Side-chain changes in a minibinder against a DUF4189 protein

The surface covered by the binder is made of short strand segments and proline-rich loops, with aromatic side chains set among polar and charged ones. It belongs to a DUF4189 domain-containing protein from Gammaproteobacteria, and the binder is a helical miniprotein of 65 residues. All structures and effects described here are computed, with each effect judged by comparing predicted interfaces, and none is measured.

Target sequence: MQCLPDDPQYNQSAPPRPTGEWIKTWGAIAGSNATGESGAVVGKFSESEAREAALRLCAEGAAKDCKVNLVYRNQCAAVVSSKTDSFFQGAESEEIALDLAMTNCEKLGSPCSVIYSACTDPVFRKY

Starting binder: MKKEELIKLLEKHPNKIEYVAFYLDQDSKNYKEYAKEMKENIKKYVDAMTDEQAELALKQLKELI

Here is the predicted structure of the unmutated complex.
């Protein structure tokens, strides 16, 4: 009976109770200016958890100056770098984040490359 | 009123439509297919919701944006 998305009457019956809910998730990106080491996570259930996990990953090596460069929720992120600068961008899609980061990097006139991109998507939690 | 707000927010956040389309097809794995069609005519699919479905969808959408 669930076959007709083109029927404007599709949901005329009493609605079933929802079977779950979408839960927001957080991502974070941390880095070290001194060593170039980095850490990135997605899928965390709080901002503080995402920040802490990214910092731990960044600090696994020799870096002593790790800081969070970007935190984001229910969206995507990209990092684009030249020899001298890194650009951290959040956006509604990976494509938009990459485009914005690349555009900002290219303004400097140096070659730019994509370092990272990811999304932190809501997760479904059944009741 | 809830439907009008829902339509406006979905138009601004098309990447979130699939999470709202879930509320139209909770018993099926096909909600992503509904999301594709819903992107083409948001008003049609929101107007077809019950008031309860629209209220739940709006509440969920606000949490995700």
């Amino acid at each position: 009976m669930q076959c007709l998305p083109d029927d404007p009457q599709y949901n005329q019956s009493a609605p079933p109770r929802p079977t779950g809910e979408w839960i927001k998730t957080w991502g974070a990106i941390a880095g070290s200016n001194a060593t170039g080491e980095s850490g990135a996570v997605v899928g965390k259930f709080s901002e503080s958890e995402a920040r802490e996990a990214a910092l731990r990953l960044c600090a696994e090596g020799a870096a002593k100056d790790c800081k969070v460069n970007l935190v984001y929720r229910n969206q995507c992120a990209a990092v684009v770098s030249s020899k001298t600068d890194s650009f951290f961008q959040g956006a509604e899609s990976e494509e938009i984040a990459l485009d914005l980061a690349m555009t900002n990097c290219e303004k400097l006139g140096s070659p730019c490359s994509v370092i990272y991109s990811a999304c932190t998507d809501p997760v479904f939690r059944k009741y | 009123m809830k439907k009008e707000e829902l339509i406006k927010l979905l138009e601004k956040h098309p990447n979130k439509i699939e999470y709202v389309a879930f509320y139209l097809d909770q018993d099926s794995k096909n909600y992503k297919e509904y999301a594709k069609e819903m992107k083409e005519n948001i008003k049609k699919y929101v107007d077809a919701m019950t008031d309860e479905q629209a209220e739940l969808a709006l509440k969920q959408l606000k949490e995700l944006i």

Target residues are labelled as such, and all others belong to the binder. In the starting model, helices 2 and 5 lie against target P18, W22 and P122, while helices 3 and 4 reach target P5 and D6. Each mutant is compared with the parent sequence, meaning the best design up to that point.

The first mutant is E37->F + A48->Y. E37 in helix 3 rests against target P5, and A48 in helix 4 grazes target N11. The mutant ranks lower than the parent sequence. It cannot be placed reliably on the target, so any crowding by the two new rings remains conjecture.

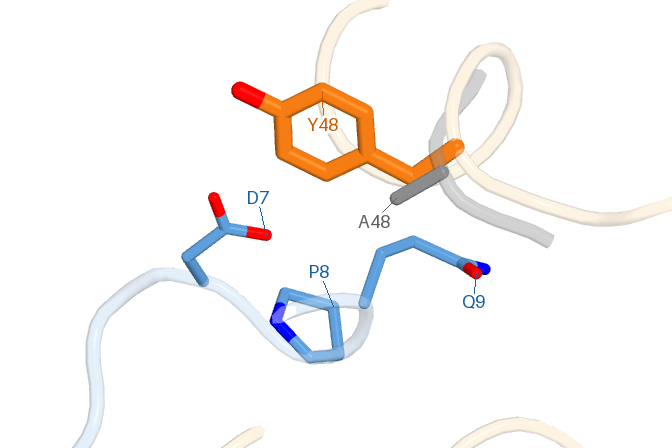
A48->Y near target D7, P8 and Q9, with the old side chain in gray, the new one in orange and target residues in blue. The close-ups each come from a single predicted structure, whose polar contacts are dashed; the text counts only contacts that most of the models share.

In Y19->E + Q26->G, the helix 2 tyrosine lies against target W22 and P122, its backbone hydrogen-bonded to the tryptophan. The loop glutamine touches target P18 and bonds to the backbone of target T19. The modelled interface deteriorates sharply, and no dependable binding mode emerges. Glutamate plausibly suits the nonpolar rings poorly, although the loop change could also contribute.

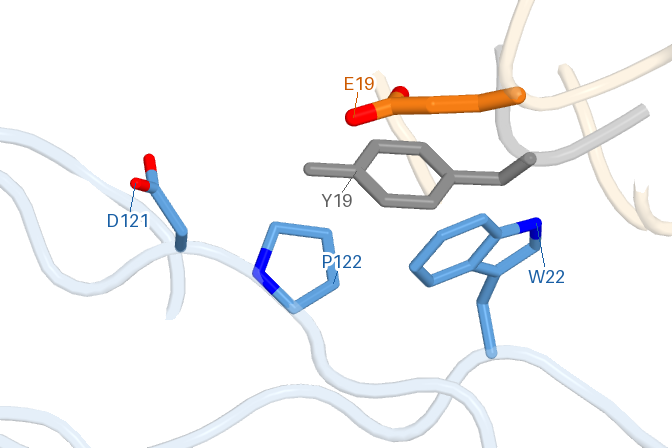
Y19->E beside target W22, D121 and P122.

Q26->W + L64->Y alters the same loop residue along with L64 in helix 5, which sits against target W22 and P122 and makes a backbone hydrogen bond to target N74. Predicted affinity is much lower. The position of the binder becomes uncertain, and either ring may be too large for its site.

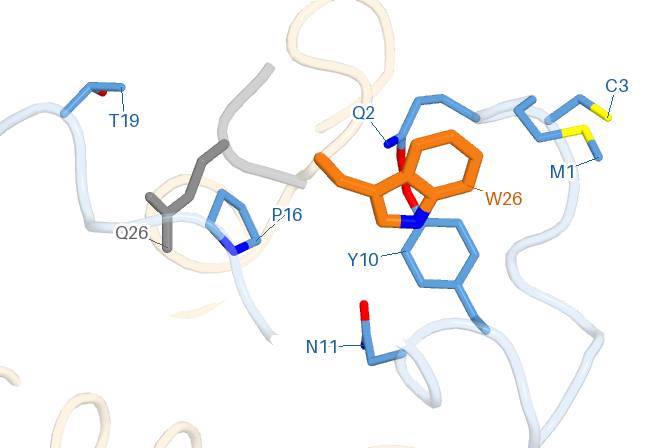
Q26->W, overlaid on the parent pose, near target Y10, N11, P16 and T19.

E52->W + L64->R replaces that leucine together with a helix 5 glutamate that contacts target P15. The pair is predicted to destabilize the complex severely. No trustworthy arrangement is found, but arginine would bring a positive charge to a nonpolar contact close to target K24, a likely penalty.

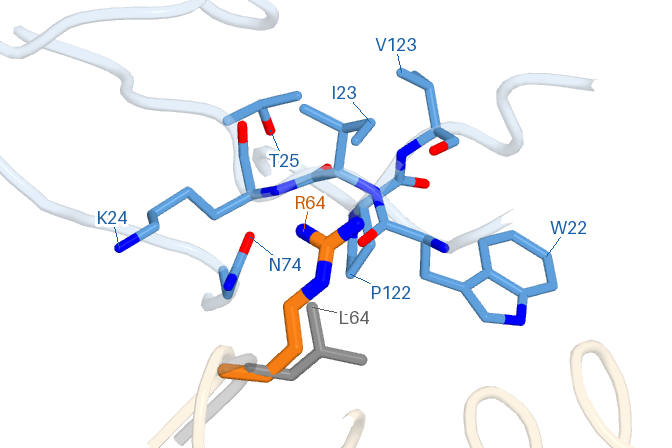
L64->R, overlaid on the parent pose, among target W22, K24, N74 and P122.

With L24->F + L64->Q, the leucine beside target W22 and P122 is changed along with L24 in helix 2, which has no lasting target contact. This mutant ranks far lower and lacks a well-defined placement. Glutamine is not much larger than leucine, so polarity may be the difficulty at position 64.

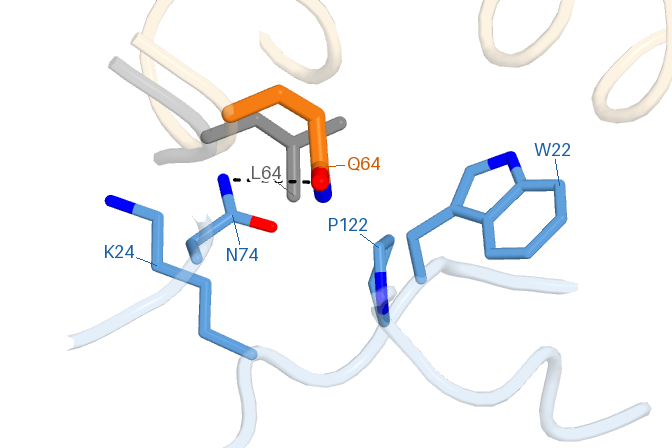
L64->Q with target W22, K24, N74 and P122.

E37->V + Q60->I removes the glutamate next to target P5 and a helix 5 glutamine that leans on target W22 and bonds to its backbone. The ranking is essentially unchanged, and the parent sequence is kept. The binder repositions, with V37 meeting target D6, I60 making no regular contact and Q26 leaving target P18. K16 trades its backbone bond and packing at target N74 for another hydrogen bond to that residue, while Y19 bonds to target D121 and Y23 to the backbone of target G20. These gains may offset the losses.

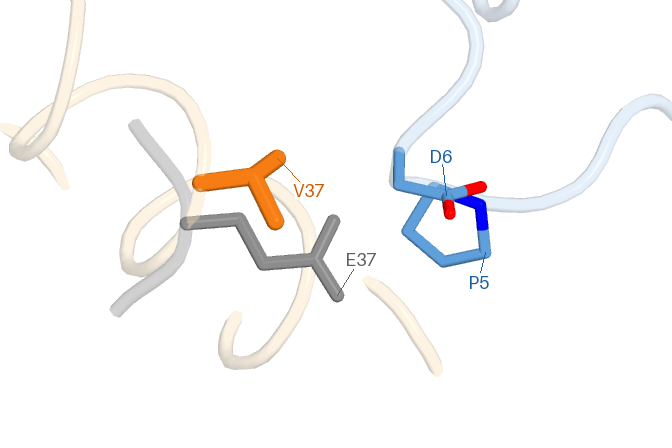
E37->V beside target P5 and D6.

L24->P + E63->F combines the noncontacting helix 2 leucine with a helix 5 glutamate that brushes target K24 and N74. The result is predicted to bind much worse, and its docking is unresolved. Proline may distort helix 2, and phenylalanine gives up a charge complementary to the target lysine.

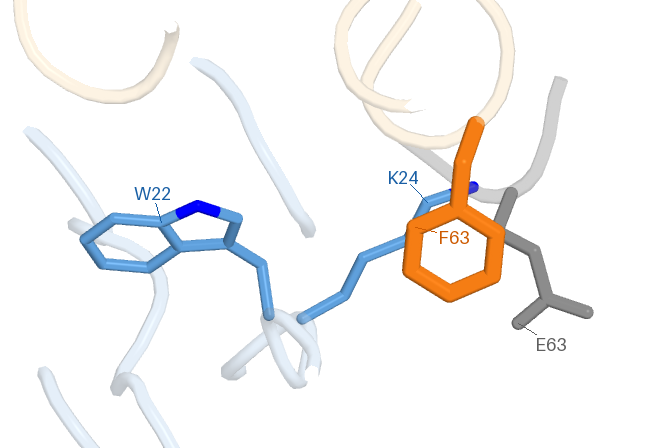
E63->F near target W22 and K24.

In F22->Y + L64->G, both original residues press against target W22, with F22 of helix 2 also reaching target F124 and L64 reaching target P122. A large drop in predicted affinity follows. The model settles on no clear pose, perhaps because glycine strips away nonpolar surface while tyrosine adds a hydroxyl to an aromatic contact.

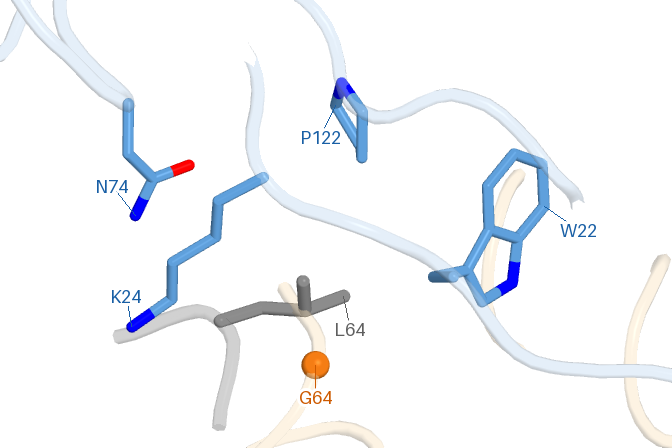
L64->G with target W22, K24, N74 and P122.

Y31->E + Y45->M exchanges two tyrosines, one in helix 3 touching target W22 and one in helix 4 touching target P5. The modelled interface deteriorates greatly, leaving the binding mode undetermined. The rings may support the binder's own fold as well as the interface, and these roles cannot be separated here.

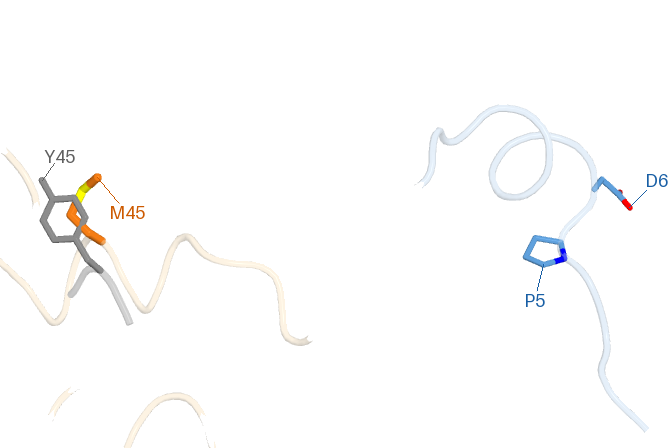
Y45->M near target P5 and D6.

F22->L + Y23->W changes neighbours in helix 2 that cover target W22 and F124, and target P18, respectively. The mutant ranks far below the parent sequence and has no reliable orientation. Both replacements are hydrophobic, which suggests that shape matters here as well as nonpolar character.

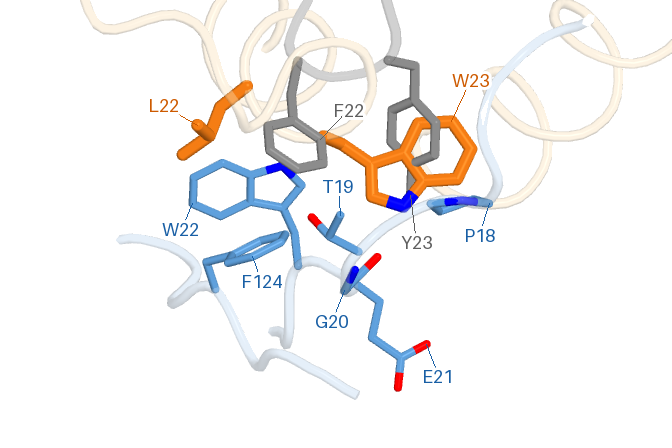
F22->L + Y23->W, overlaid on the parent pose, with target P18, G20, E21, W22 and F124.

N15->E + D25->E alters a helix 2 asparagine, which touches target E92 and bonds to its backbone, and a loop aspartate without a persistent partner. Predicted affinity is lower. Neither glutamate engages the target, and K16 and L64 lose their hydrogen bonds to target N74, although the E63 backbone gains one to target K24. Repulsion between E15 and target E92 is a reasonable explanation.

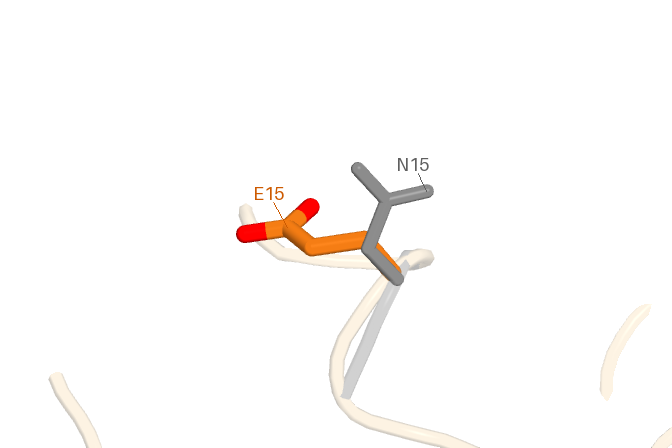
N15->E, with the parent binder overlaid on the mutant pose and no target residue near enough to draw.

N15->M + Q26->G revisits the asparagine at target E92 and the glutamine at target P18 and T19. The combination is predicted to stabilize the complex and becomes the parent sequence. M15 keeps contact with target E92 without adding charge, and G26 hydrogen-bonds to target T19, including backbone to backbone. Glycine probably lets the loop approach closely, though the credit cannot be divided. Its acceptance here also points to Y19->E as the main liability in the earlier pairing.

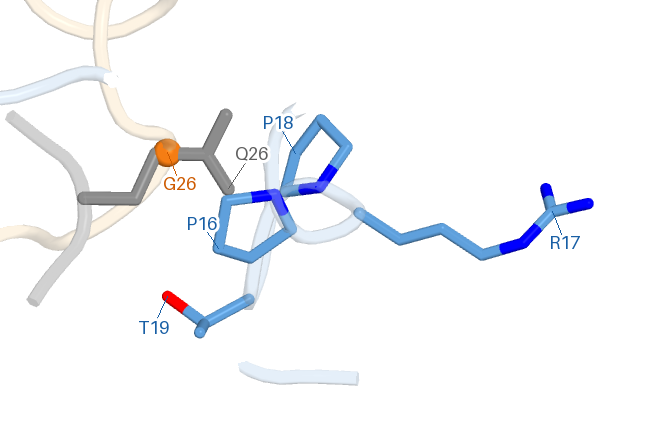
Q26->G beside target P16, R17, P18 and T19.

K44->E + A48->P affects two helix 4 residues that make no sustained target contact in this parent. The mutant is predicted to bind far worse. The new residues also stay clear, but the binder moves, bringing T50 against target P15 and E52 into a salt bridge with target R17. These added contacts do not explain the loss, which may come from proline disturbing the helix.

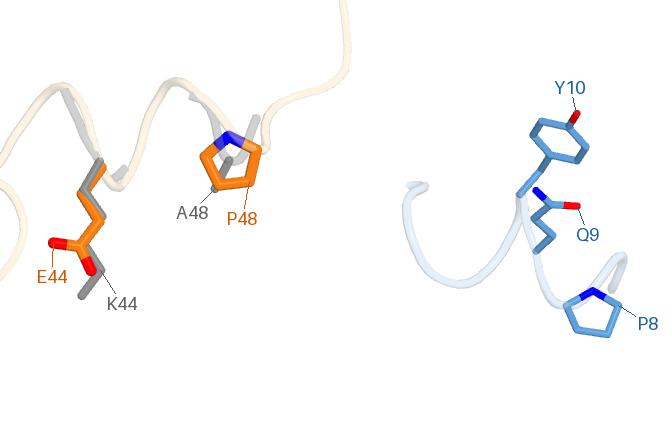
K44->E + A48->P near target P8, Q9 and Y10.

Y34->F + E63->Q involves a helix 3 tyrosine, by now without a regular target contact, and the glutamate that skims target K24 and N74. The modelled interface deteriorates. In an altered pose, F34 touches target L4 and the Q63 backbone bonds to target N74. Losing the negative charge near target K24 may outweigh these gains, as would be consistent with the earlier E63->F mutant.

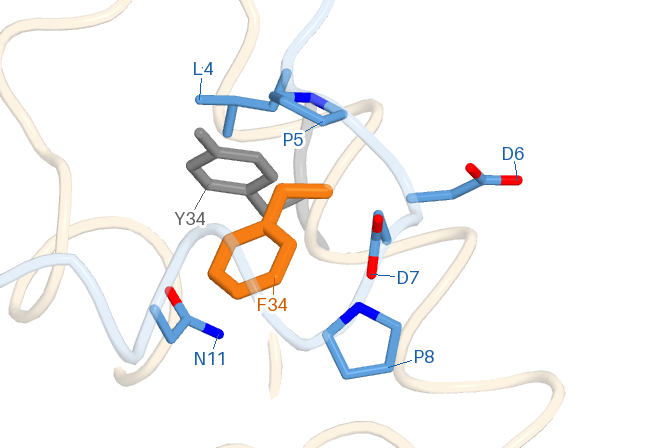
Y34->F among target L4, P5, D6 and N11.

Q53->M + L56->R replaces helix 5 residues lying against target P15 and P18, respectively. These changes are predicted to destabilize the complex strongly, and no credible placement results. Arginine is probably a poor cover for a proline ring, particularly with target R17 adjacent.

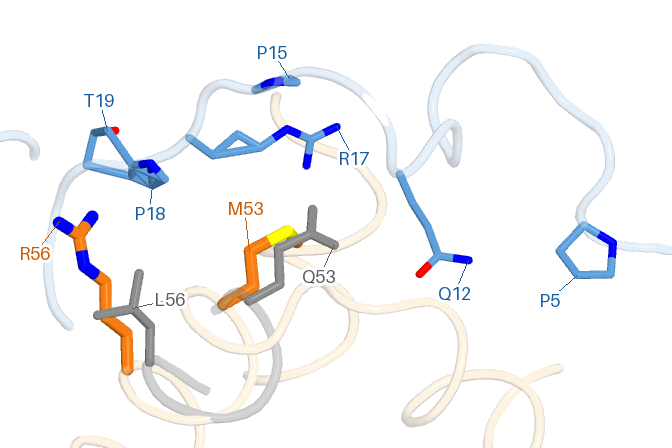
Q53->M + L56->R with target P15, R17, P18 and T19.

L24->F + L56->F enlarges both the noncontacting L24 and the leucine on target P18. This mutant ranks lower. F56 retains target P18, F24 reaches target A14, and the displaced binder brings Y23 against target W22 and F124. The extra contacts leave the decline unexplained, though added bulk may spoil the fit. Since F24 permits a defined pose here, L64->Q is the likelier cause of the larger loss in their earlier pairing.

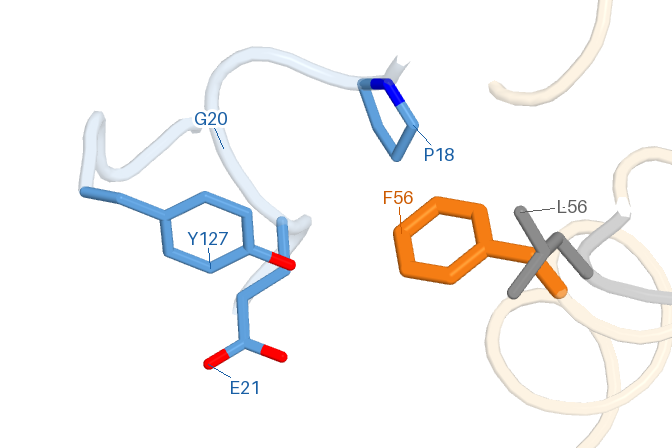
L56->F near target P18, G20, E21 and Y127.

In Y19->H + F22->G, the tyrosine covers target W22 and P122, and the phenylalanine now spans target P18, W22 and F124. Predicted affinity falls steeply, with no convincing bound arrangement. A smaller, more polar ring and a missing side chain probably leave much of the target tryptophan uncovered.

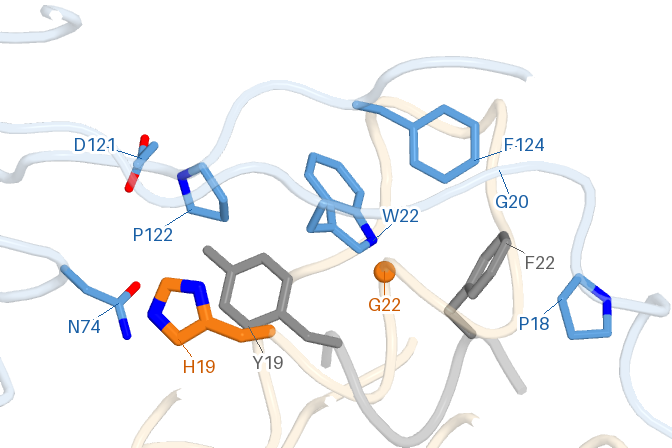
Y19->H + F22->G around target P18, W22, P122 and F124.

Y23->F + L64->I changes the tyrosine on target P18 and the leucine that now contacts target W22, K24 and P122, with its backbone bonded to target N74. The modelled interface improves, and both changes enter the parent sequence. As the binder resettles, F23 extends across target P18, G20 and E21. I64 releases target K24 but keeps the other interactions. Dropping the hydroxyl may let the ring lie closer to the strand, while isoleucine preserves the size and nonpolar character of leucine. Neither change is tested alone.

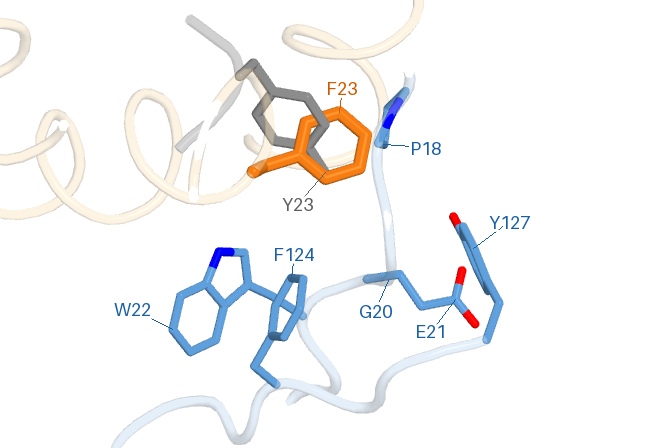
Y23->F with target P18, G20, E21 and W22.

P14->K + V20->I alters two helix 2 residues that do not consistently touch the target. The mutant is predicted to bind better and is carried forward. The pose adjusts, but neither new residue makes a lasting contact, so the benefit appears indirect, perhaps through the geometry or internal packing of the helix.

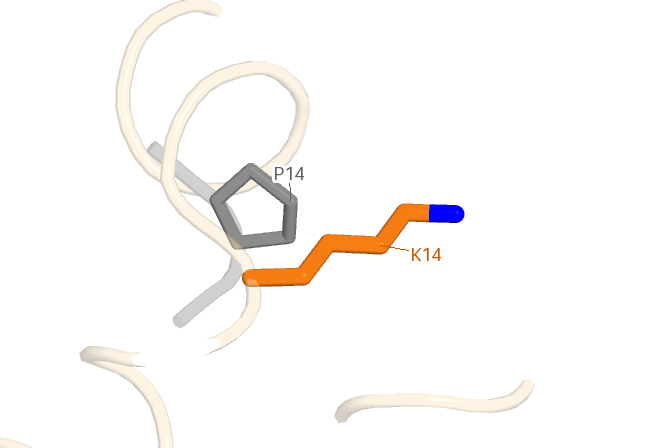
P14->K, with no target residue within drawing distance.

This mutant is the best design overall and ranks far higher than the starting binder, with a confidently modelled interface. It carries P14->K + N15->M + V20->I + Y23->F + Q26->G + L64->I.

Final binder: MKKEELIKLLEKHKMKIEYIAFFLDGDSKNYKEYAKEMKENIKKYVDAMTDEQAELALKQLKEII

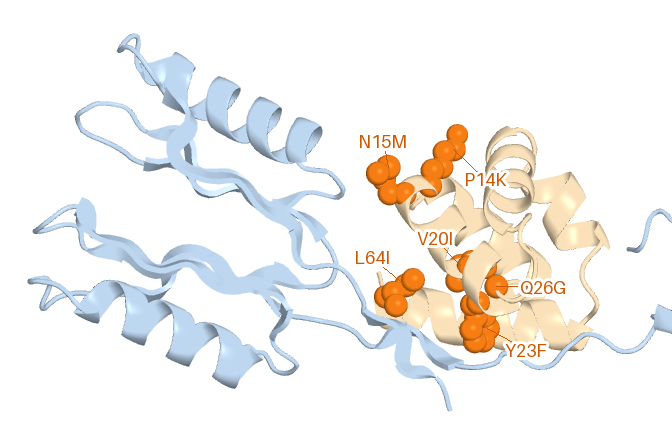
The whole final complex, with the target in pale blue, the binder in pale orange and side chains that differ from the start as orange spheres.

Taken together, the predictions favor a closely fitted nonpolar cover for target W22 and the neighbouring P18, P122 and F124. It is supplied by tyrosine at binder position 19, phenylalanines at 22 and 23, leucine at 56 and a medium-sized aliphatic residue at 64. Around it, the final model has salt bridges from E52 to target R17 and from E63 to target K24. Hydrogen bonds join H13 to target E92, Y19 and Q60 to target W22, K16, E63 and I64 to target N74, and I65 to target R73, although Q60 appears replaceable. Methionine at 15 and glycine at 26 are favored as a pair, even though their contacts do not persist in the final model.

The predictions argue against charge at 19, 56 or 64, an acid at 15, loss of the acid at 63, and new prolines within helices. They also disfavor shrinking the rings at 19 and 22 or adding bulk at 23, 56 and 64. Because every mutant carries two changes, these preferences are inferences, best supported where several mutants agree, as at positions 22 and 64.